User: The target is a DUF4469 domain-containing protein from Bacteroides.

Target sequence: MREAIAKTRVQILGEKTNSMYIAGSEDAATRAGDGSCTPSRNYVLNVRMLKIAGSDPSVGITLTSQSGSLIKLAADMIAVNNPSQLIILLPADLTAGTYELRVTTQYAGGGKALKTPRSMSKLITVGGDEPENPFE

Starting minibinder: DDDDFDEELIEAYRKLLKYMRRIKNKEQFIDFYRVIIEAYEKGKDDEDEDEEYVKILKRVIELIRRKMR

The two are predicted to dock like this:
């Protein structure tokens, strides 16, 4: 199992870069690491090879609601942008529900930017019960 | 300026200061302060982390501490 997972990850990213992934998260308001988040508060992502970089318009962080509504975070809502950690400020107007938090970047770790942006995403939940996500 | 770090590090510092201006209440500020300290502590021991960026985080922490006194 472990070898198959590692091999699959390498094949996905094997063109020019090391693996990227979101290893974990923390809601700064509650310290929860279960994907719950609080609007208008800080949210911490522990990541690998996921620095936000590049000039492509898709580069950045988006939140997509269950209904498909999309919010792209402004650049100044991203406080820490390192290959190992992202810290952001969540919009104040997020309603209760499940969102896809998607990070899109051209960062490759070796100095040369990727030609095609790549993405990694995580489900996060605003308020209330355990999420039921139609995107799964 | 000969004492100037590279432009990328100056930009990172400017973004952090701009981010601090978005923080409007004491609870958001305390959360931000805690997570910046945690980012610094994680980065200072990581040989792969950009040392100059870690220095910028330290400067932000020091600025916050002076203002809280």
């Amino acid at each position: 199992m472990r070898e198959a997972i590692a091999k699959t990850r390498v094949q996905i990213l094997g063109e020019k870069t090391n693996s990227m992934y979101i290893a974990g998260s923390e809601d700064a308001a509650t310290r929860a690491g279960d994907g719950s988040c609080t609007p208008s508060r800080n949210y911490v992502l522990n990541v690998r090879m996921l620095k936000i970089a590049g000039s492509d318009p898709s580069v950045g962080i988006t939140l997509t609601s269950q209904s498909g509504s999309l919010i792209k975070l402004a650049a100044d809502m991203i406080a820490v942008n390192n290959p190992s950690q992202l810290i952001i400020l969540l919009p104040a107007d997020l309603t209760a529900g499940t969102y896809e938090l998607r990070v899109t970047t051209q960062y490759a770790g070796g100095g040369k930017a990727l030609k095609t942006p790549r993405s990694m995403s995580k489900l996060i939940t605003v308020g209330g019960d355990e999420p039921e996500n139609p995107f799964e | 300026d000969d004492d100037d770090f590279d432009e990328e590090l100056i930009e990172a510092y400017r973004k952090l200061l701009k981010y601090m201006r978005r923080i409007k209440n004491k609870e958001q500020f305390i959360d931000f302060y805690r997570v910046i300290i945690e980012a610094y502590e994680k980065g200072k021991d990581d040989e792969d982390e950009d040392e100059e960026y870690v220095k910028i985080l330290k400067r932000v922490i020091e600025l916050i501490r002076r203002k809280m006194r």

Every structure and outcome here comes from a prediction model, with nothing measured in a lab.

The binder's E38, in helix 2, forms a salt bridge with target R31 but sits near the like-charged target E26. Should E38R go into affinity maturation?

Model: It is optional: predicted binding is about the same, so the parent stays. R38 pairs with target E26 instead, and trading one salt bridge for another probably evens out.

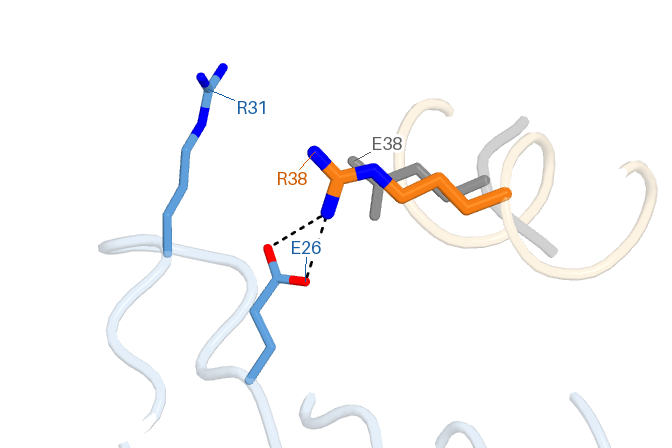
E38R beside target E26 and R31, with the old side chain gray, the new one orange and target residues blue. In every panel, a dashed line is a polar contact in that particular model; only those that persist from model to model count as bonds in the text.

User: In binder helix 1, L16 rests against target A79. What is the expected effect of L16V?

Model: Essentially none, and the parent is unchanged. The shorter valine only grazes A79, and binder Y53 loses its hydrogen bond to the backbone of target N81. Neither contact appears essential.

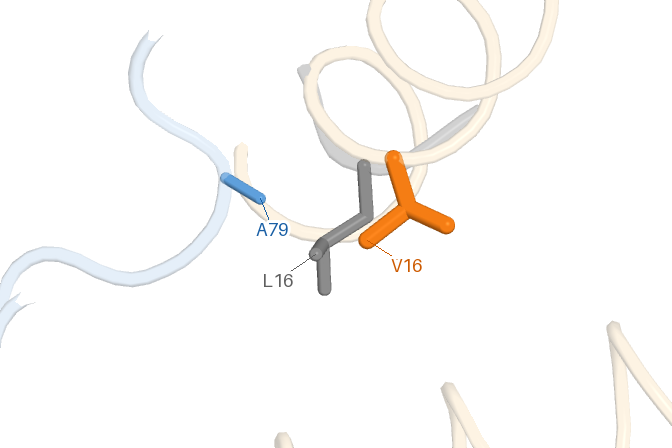
L16V with target A79.

User: Binder V35, in helix 2, lies against target V44 and I87. Would V35L bind more weakly or more strongly?

Model: More strongly, the model predicts, so this becomes the parent. Leucine keeps both contacts and also reaches target N42, although binder Y53 loses its backbone hydrogen bond to target N81. The larger side chain probably fills this mostly hydrophobic patch better.

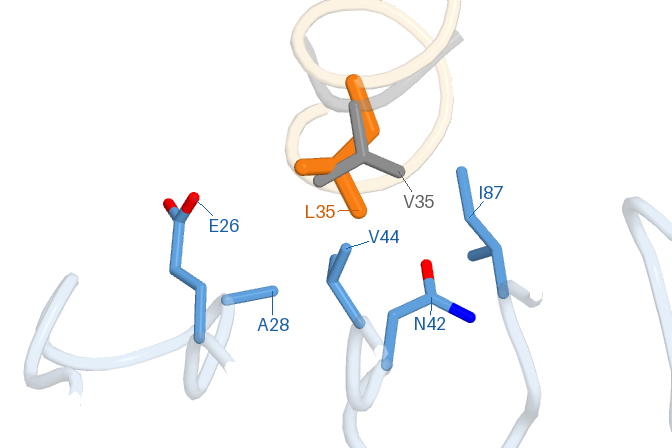
V35L among target E26, A28, N42, V44 and I87.

User: Binder R34, in helix 2, hydrogen-bonds to the backbone of target A28 near target R31, which pairs with binder E38. Where does R34G with E38D land relative to the parent?

Model: Far below it in the prediction, with no reliable docking. Glycine removes the hydrogen-bonding side chain and may loosen the helix, while aspartate has less reach than glutamate. Their effects cannot be separated here.

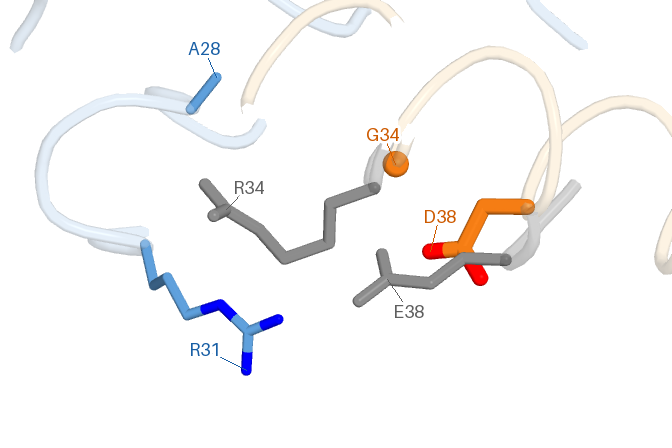
R34G and E38D near target A28 and R31.

User: Binder E49, in a loop, hydrogen-bonds to target N82 and S84. Would E49N together with R34W hurt the binder's grip?

Model: Yes, predicted binding weakens greatly, and the model cannot place the binder with confidence. Tryptophan lacks arginine's charge and flexibility, and asparagine is shorter than glutamate and neutral. Either could matter, though both failed pairs remove R34.

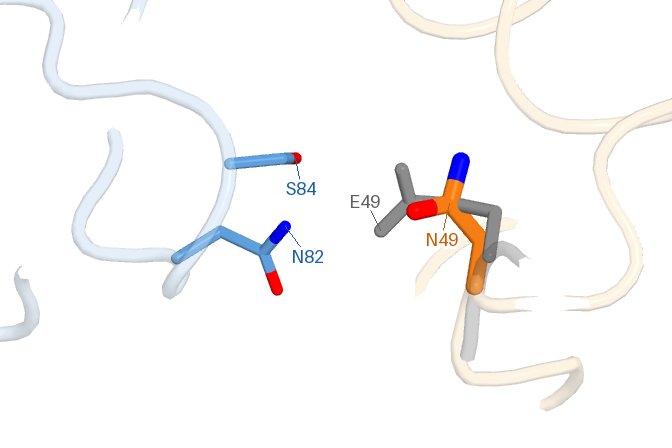
E49N near target N82 and S84, with the mutant laid onto the parent's pose.

User: K15, in binder helix 1, has no consistent contact with the target. Is K15R better, worse or the same?

Model: Better, by prediction, and it is carried forward. R15 lies against target I78, A79 and N81. Its longer reach and flat guanidinium group probably let it cover surface that lysine leaves unused.

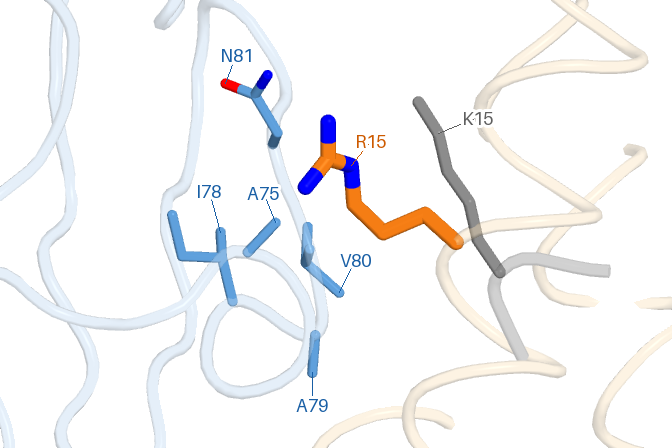
K15R beside target A75, I78, A79, V80 and N81.

User: In binder helix 2, E27 and D31 both form salt bridges with target R41, and D31 also touches target A28. Should E27L with D31N go into affinity maturation?

Model: No, predicted binding falls sharply and the docking becomes uncertain. The pair removes both negative charges around R41, a likely cause, though neither substitution is tested alone.

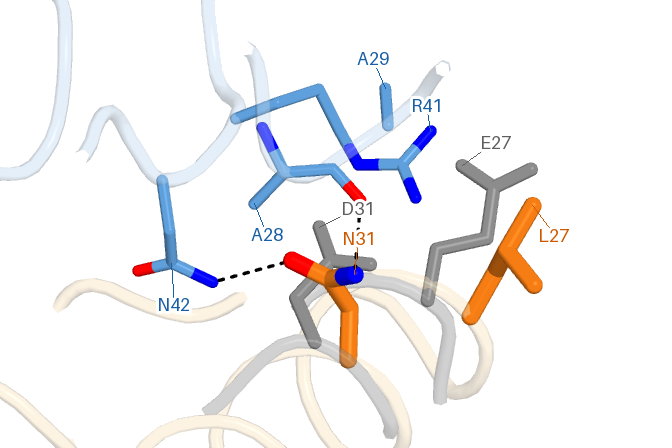
E27L and D31N near target A28, A29, R41 and N42.

User: Binder Y19, in helix 1, hydrogen-bonds to target N42 and contacts target A79 and L89. What should I expect from Y19F?

Model: It is expected to diminish binding, so the parent stays. Phenylalanine keeps the A79 and L89 contacts and touches target M77, but has no hydroxyl for N42. That lost hydrogen bond is the likely cost.

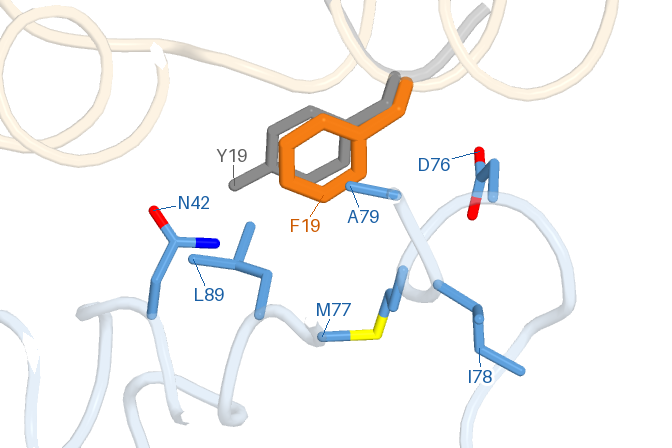
Y19F among target N42, D76, M77, I78, A79 and L89.

User: In the current parent, binder R34 forms a salt bridge with target E26, bonds to the backbone of target A28 and lies against target R31. Would R34Y bind more weakly or more strongly?

Model: Much more weakly, according to the prediction. Tyrosine makes no lasting target contact, and a new contact between binder L35 and target A28 does not compensate. This single substitution suggests that arginine's charge and hydrogen bonding matter, and that losing them could also account for the earlier glycine and tryptophan mutants.

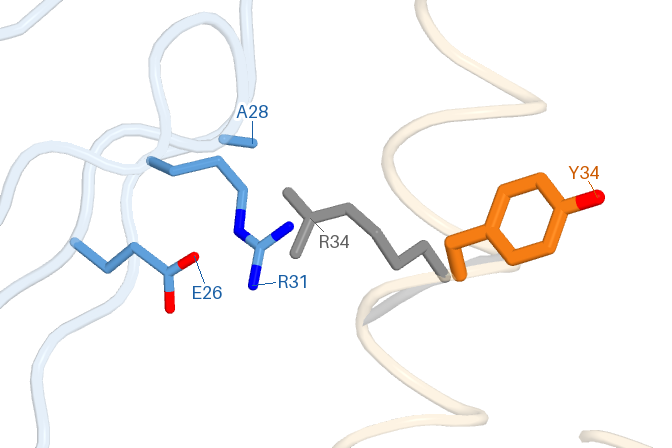
R34Y near target E26, A28 and R31.

User: F32, in binder helix 2, sits against target A79. Where does F32P land?

Model: Far below the parent, with no dependable binding position predicted. Proline removes the aromatic ring and probably disrupts the helix too.

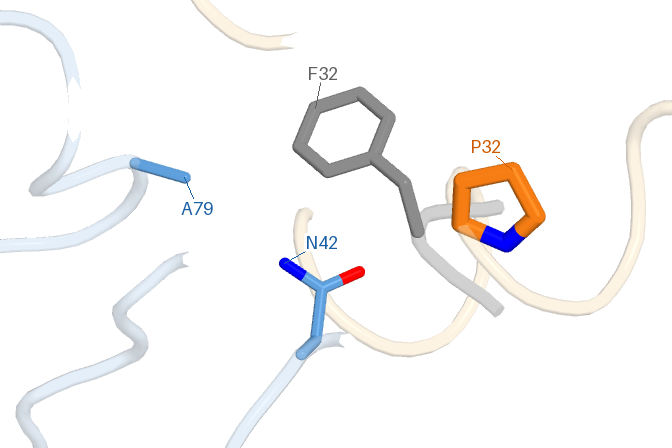
F32P near target N42 and A79.

User: Would F32K, replacing that same ring against target A79, hurt the grip?

Model: Yes, it is predicted to weaken binding severely, again without a trustworthy docking. Lysine suits helices, so helix breaking cannot explain both mutants. The shared loss is the large hydrophobic ring, which may support the binder's own packing as well as the interface.

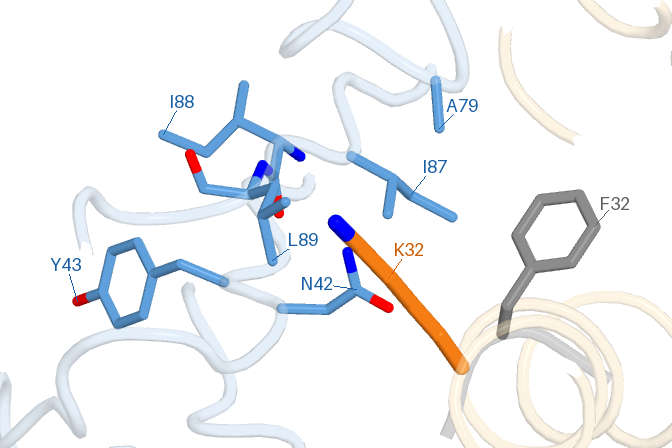
F32K near target N42, Y43, A79, I87, I88 and L89, with the mutant laid onto the parent's pose.

User: Binder A39, in helix 2, just brushes target Q85. Is A39L better, worse or the same?

Model: Better in the model, making it the new parent. Leucine lightly touches target V80, Q85 and I87, while binder E49 loses its hydrogen bond to target S84 and binder Y53 its contact with target N82. Extra hydrophobic coverage may help, but such light contacts explain the gain only partly.

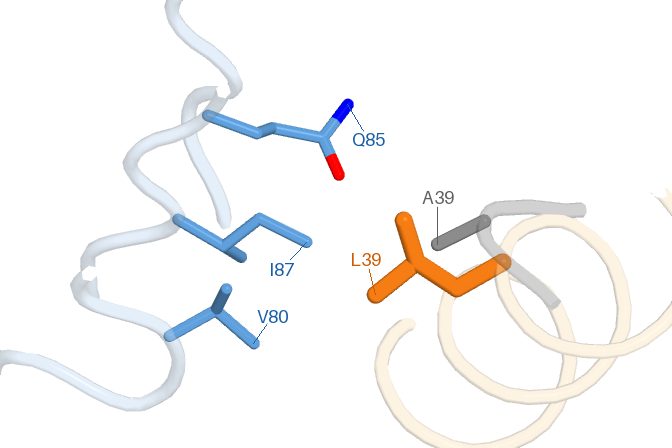
A39L beside target V80, Q85 and I87.

User: In binder helix 2, Y33 makes no regular target contact, and E38 still pairs with target R31 near target E26. Should Y33R with E38R go into affinity maturation?

Model: Yes, the pair is predicted to boost binding, and both are carried forward. R38 forms a salt bridge with target E26, while R33 also stays off the target. E38R alone is neutral in the starting design, but the parent has since changed, so neither substitution can take the credit. The contacts do not explain the gain.

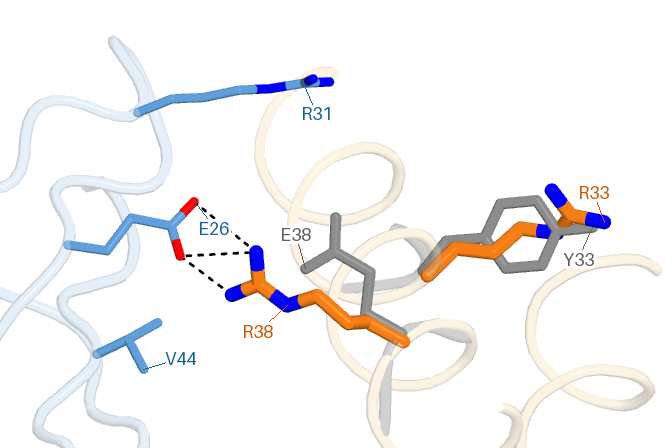
Y33R and E38R with target E26, R31 and V44.

User: Binder I36, in helix 2, only skims target V80. What is the expected effect of I36D?

Model: A large expected loss of binding, with the binder's placement left uncertain. So light a contact hardly explains that. Aspartate may put a charge in a hydrophobic environment or destabilize the helix.

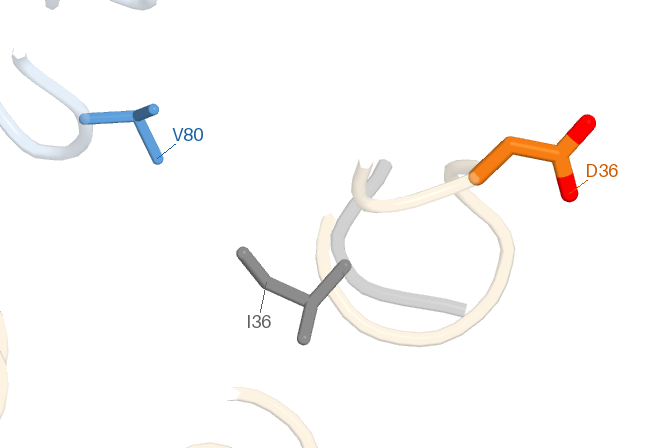
I36D near target V80, with the mutant laid onto the parent's pose.

User: Binder D31 pairs with target R41 and touches target A28, while binder F32 now lightly contacts target N42 and A79. Would D31M with F32N bind more weakly or more strongly?

Model: Far more weakly in the prediction, which finds no convincing complex. Methionine cannot form the salt bridge, and asparagine lacks the ring. The other F32 mutants suggest that losing the ring could suffice, so D31's share remains unknown.

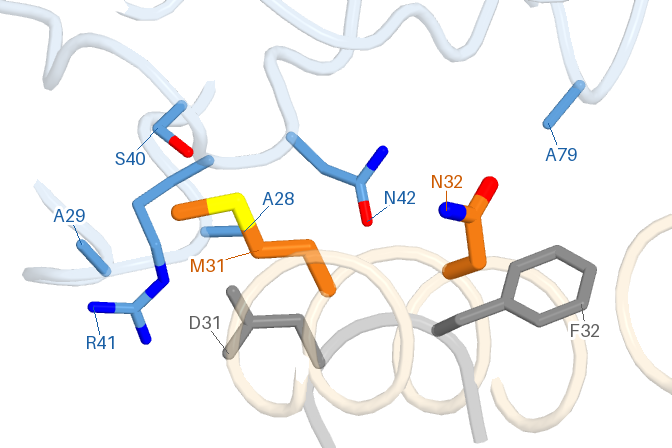
D31M and F32N near target A28, A29, S40, R41, N42 and A79, with the mutant laid onto the parent's pose.

User: I23, in a binder loop, makes faint contact with target L89. Where does I23L land?

Model: On par in the prediction, so it is not kept. Leucine sits more fully against L89, and small shifts elsewhere seem to cancel. For example, binder E8 gains a salt bridge with target K51, while binder R15 loses a hydrogen bond to the backbone of target I78.

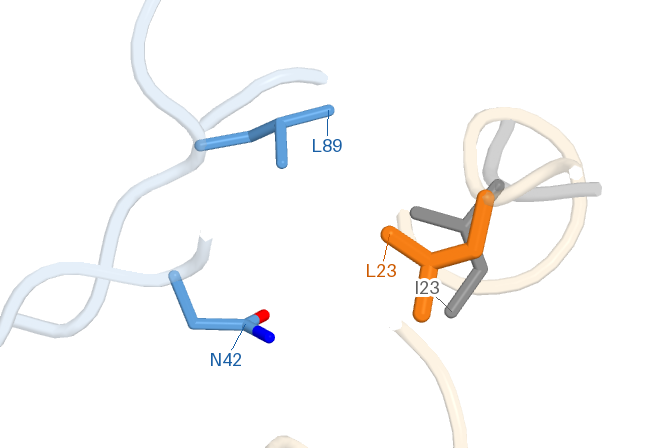
I23L beside target N42 and L89.

User: Which design is best overall, and what does this target want from a binder?

Model: The best carries K15R, Y33R, V35L, E38R and A39L. It is predicted to bind far better than the starting design, with a confidently modelled interface.

Final sequence: DDDDFDEELIEAYRRLLKYMRRIKNKEQFIDFRRLIIRLYEKGKDDEDEDEEYVKILKRVIELIRRKMR

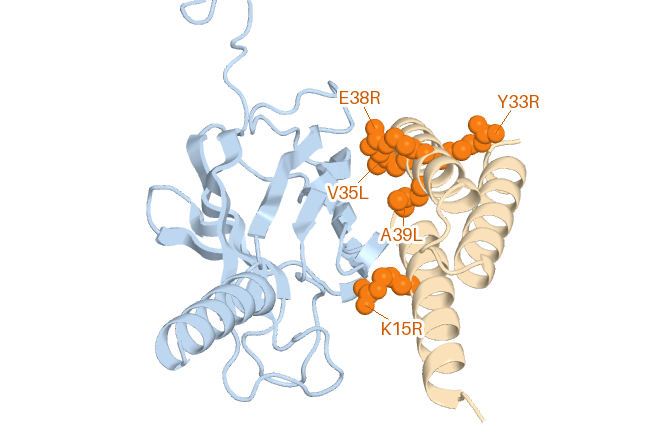
The final complex, with the target pale blue, the binder pale orange and side chains that differ from the start as orange spheres.

On binder helix 1, the predictions favor arginine at 15, along target I78, A79 and N81, and tyrosine at 19, with its hydroxyl on target N42. Binder R22 pairs with target D76, though it is never varied.

On helix 2, they favor leucine at 35 against target N42, V44 and I87, leucine at 39 by target V80, and keeping the hydrophobic F32 and I36. Around these, they favor R34 for target E26 and the A28 backbone, and acidic residues at 27 and 31 facing target R41, although those acids are only changed in double mutants. Arginines at 33 and 38 are favored as a pair, while 16 and 23 tolerate the conservative swaps tried.

The predictions argue against replacing binder R34, removing the Y19 hydroxyl, neutralizing both acids beside target R41, or putting proline at 32 or a charge at 32 or 36.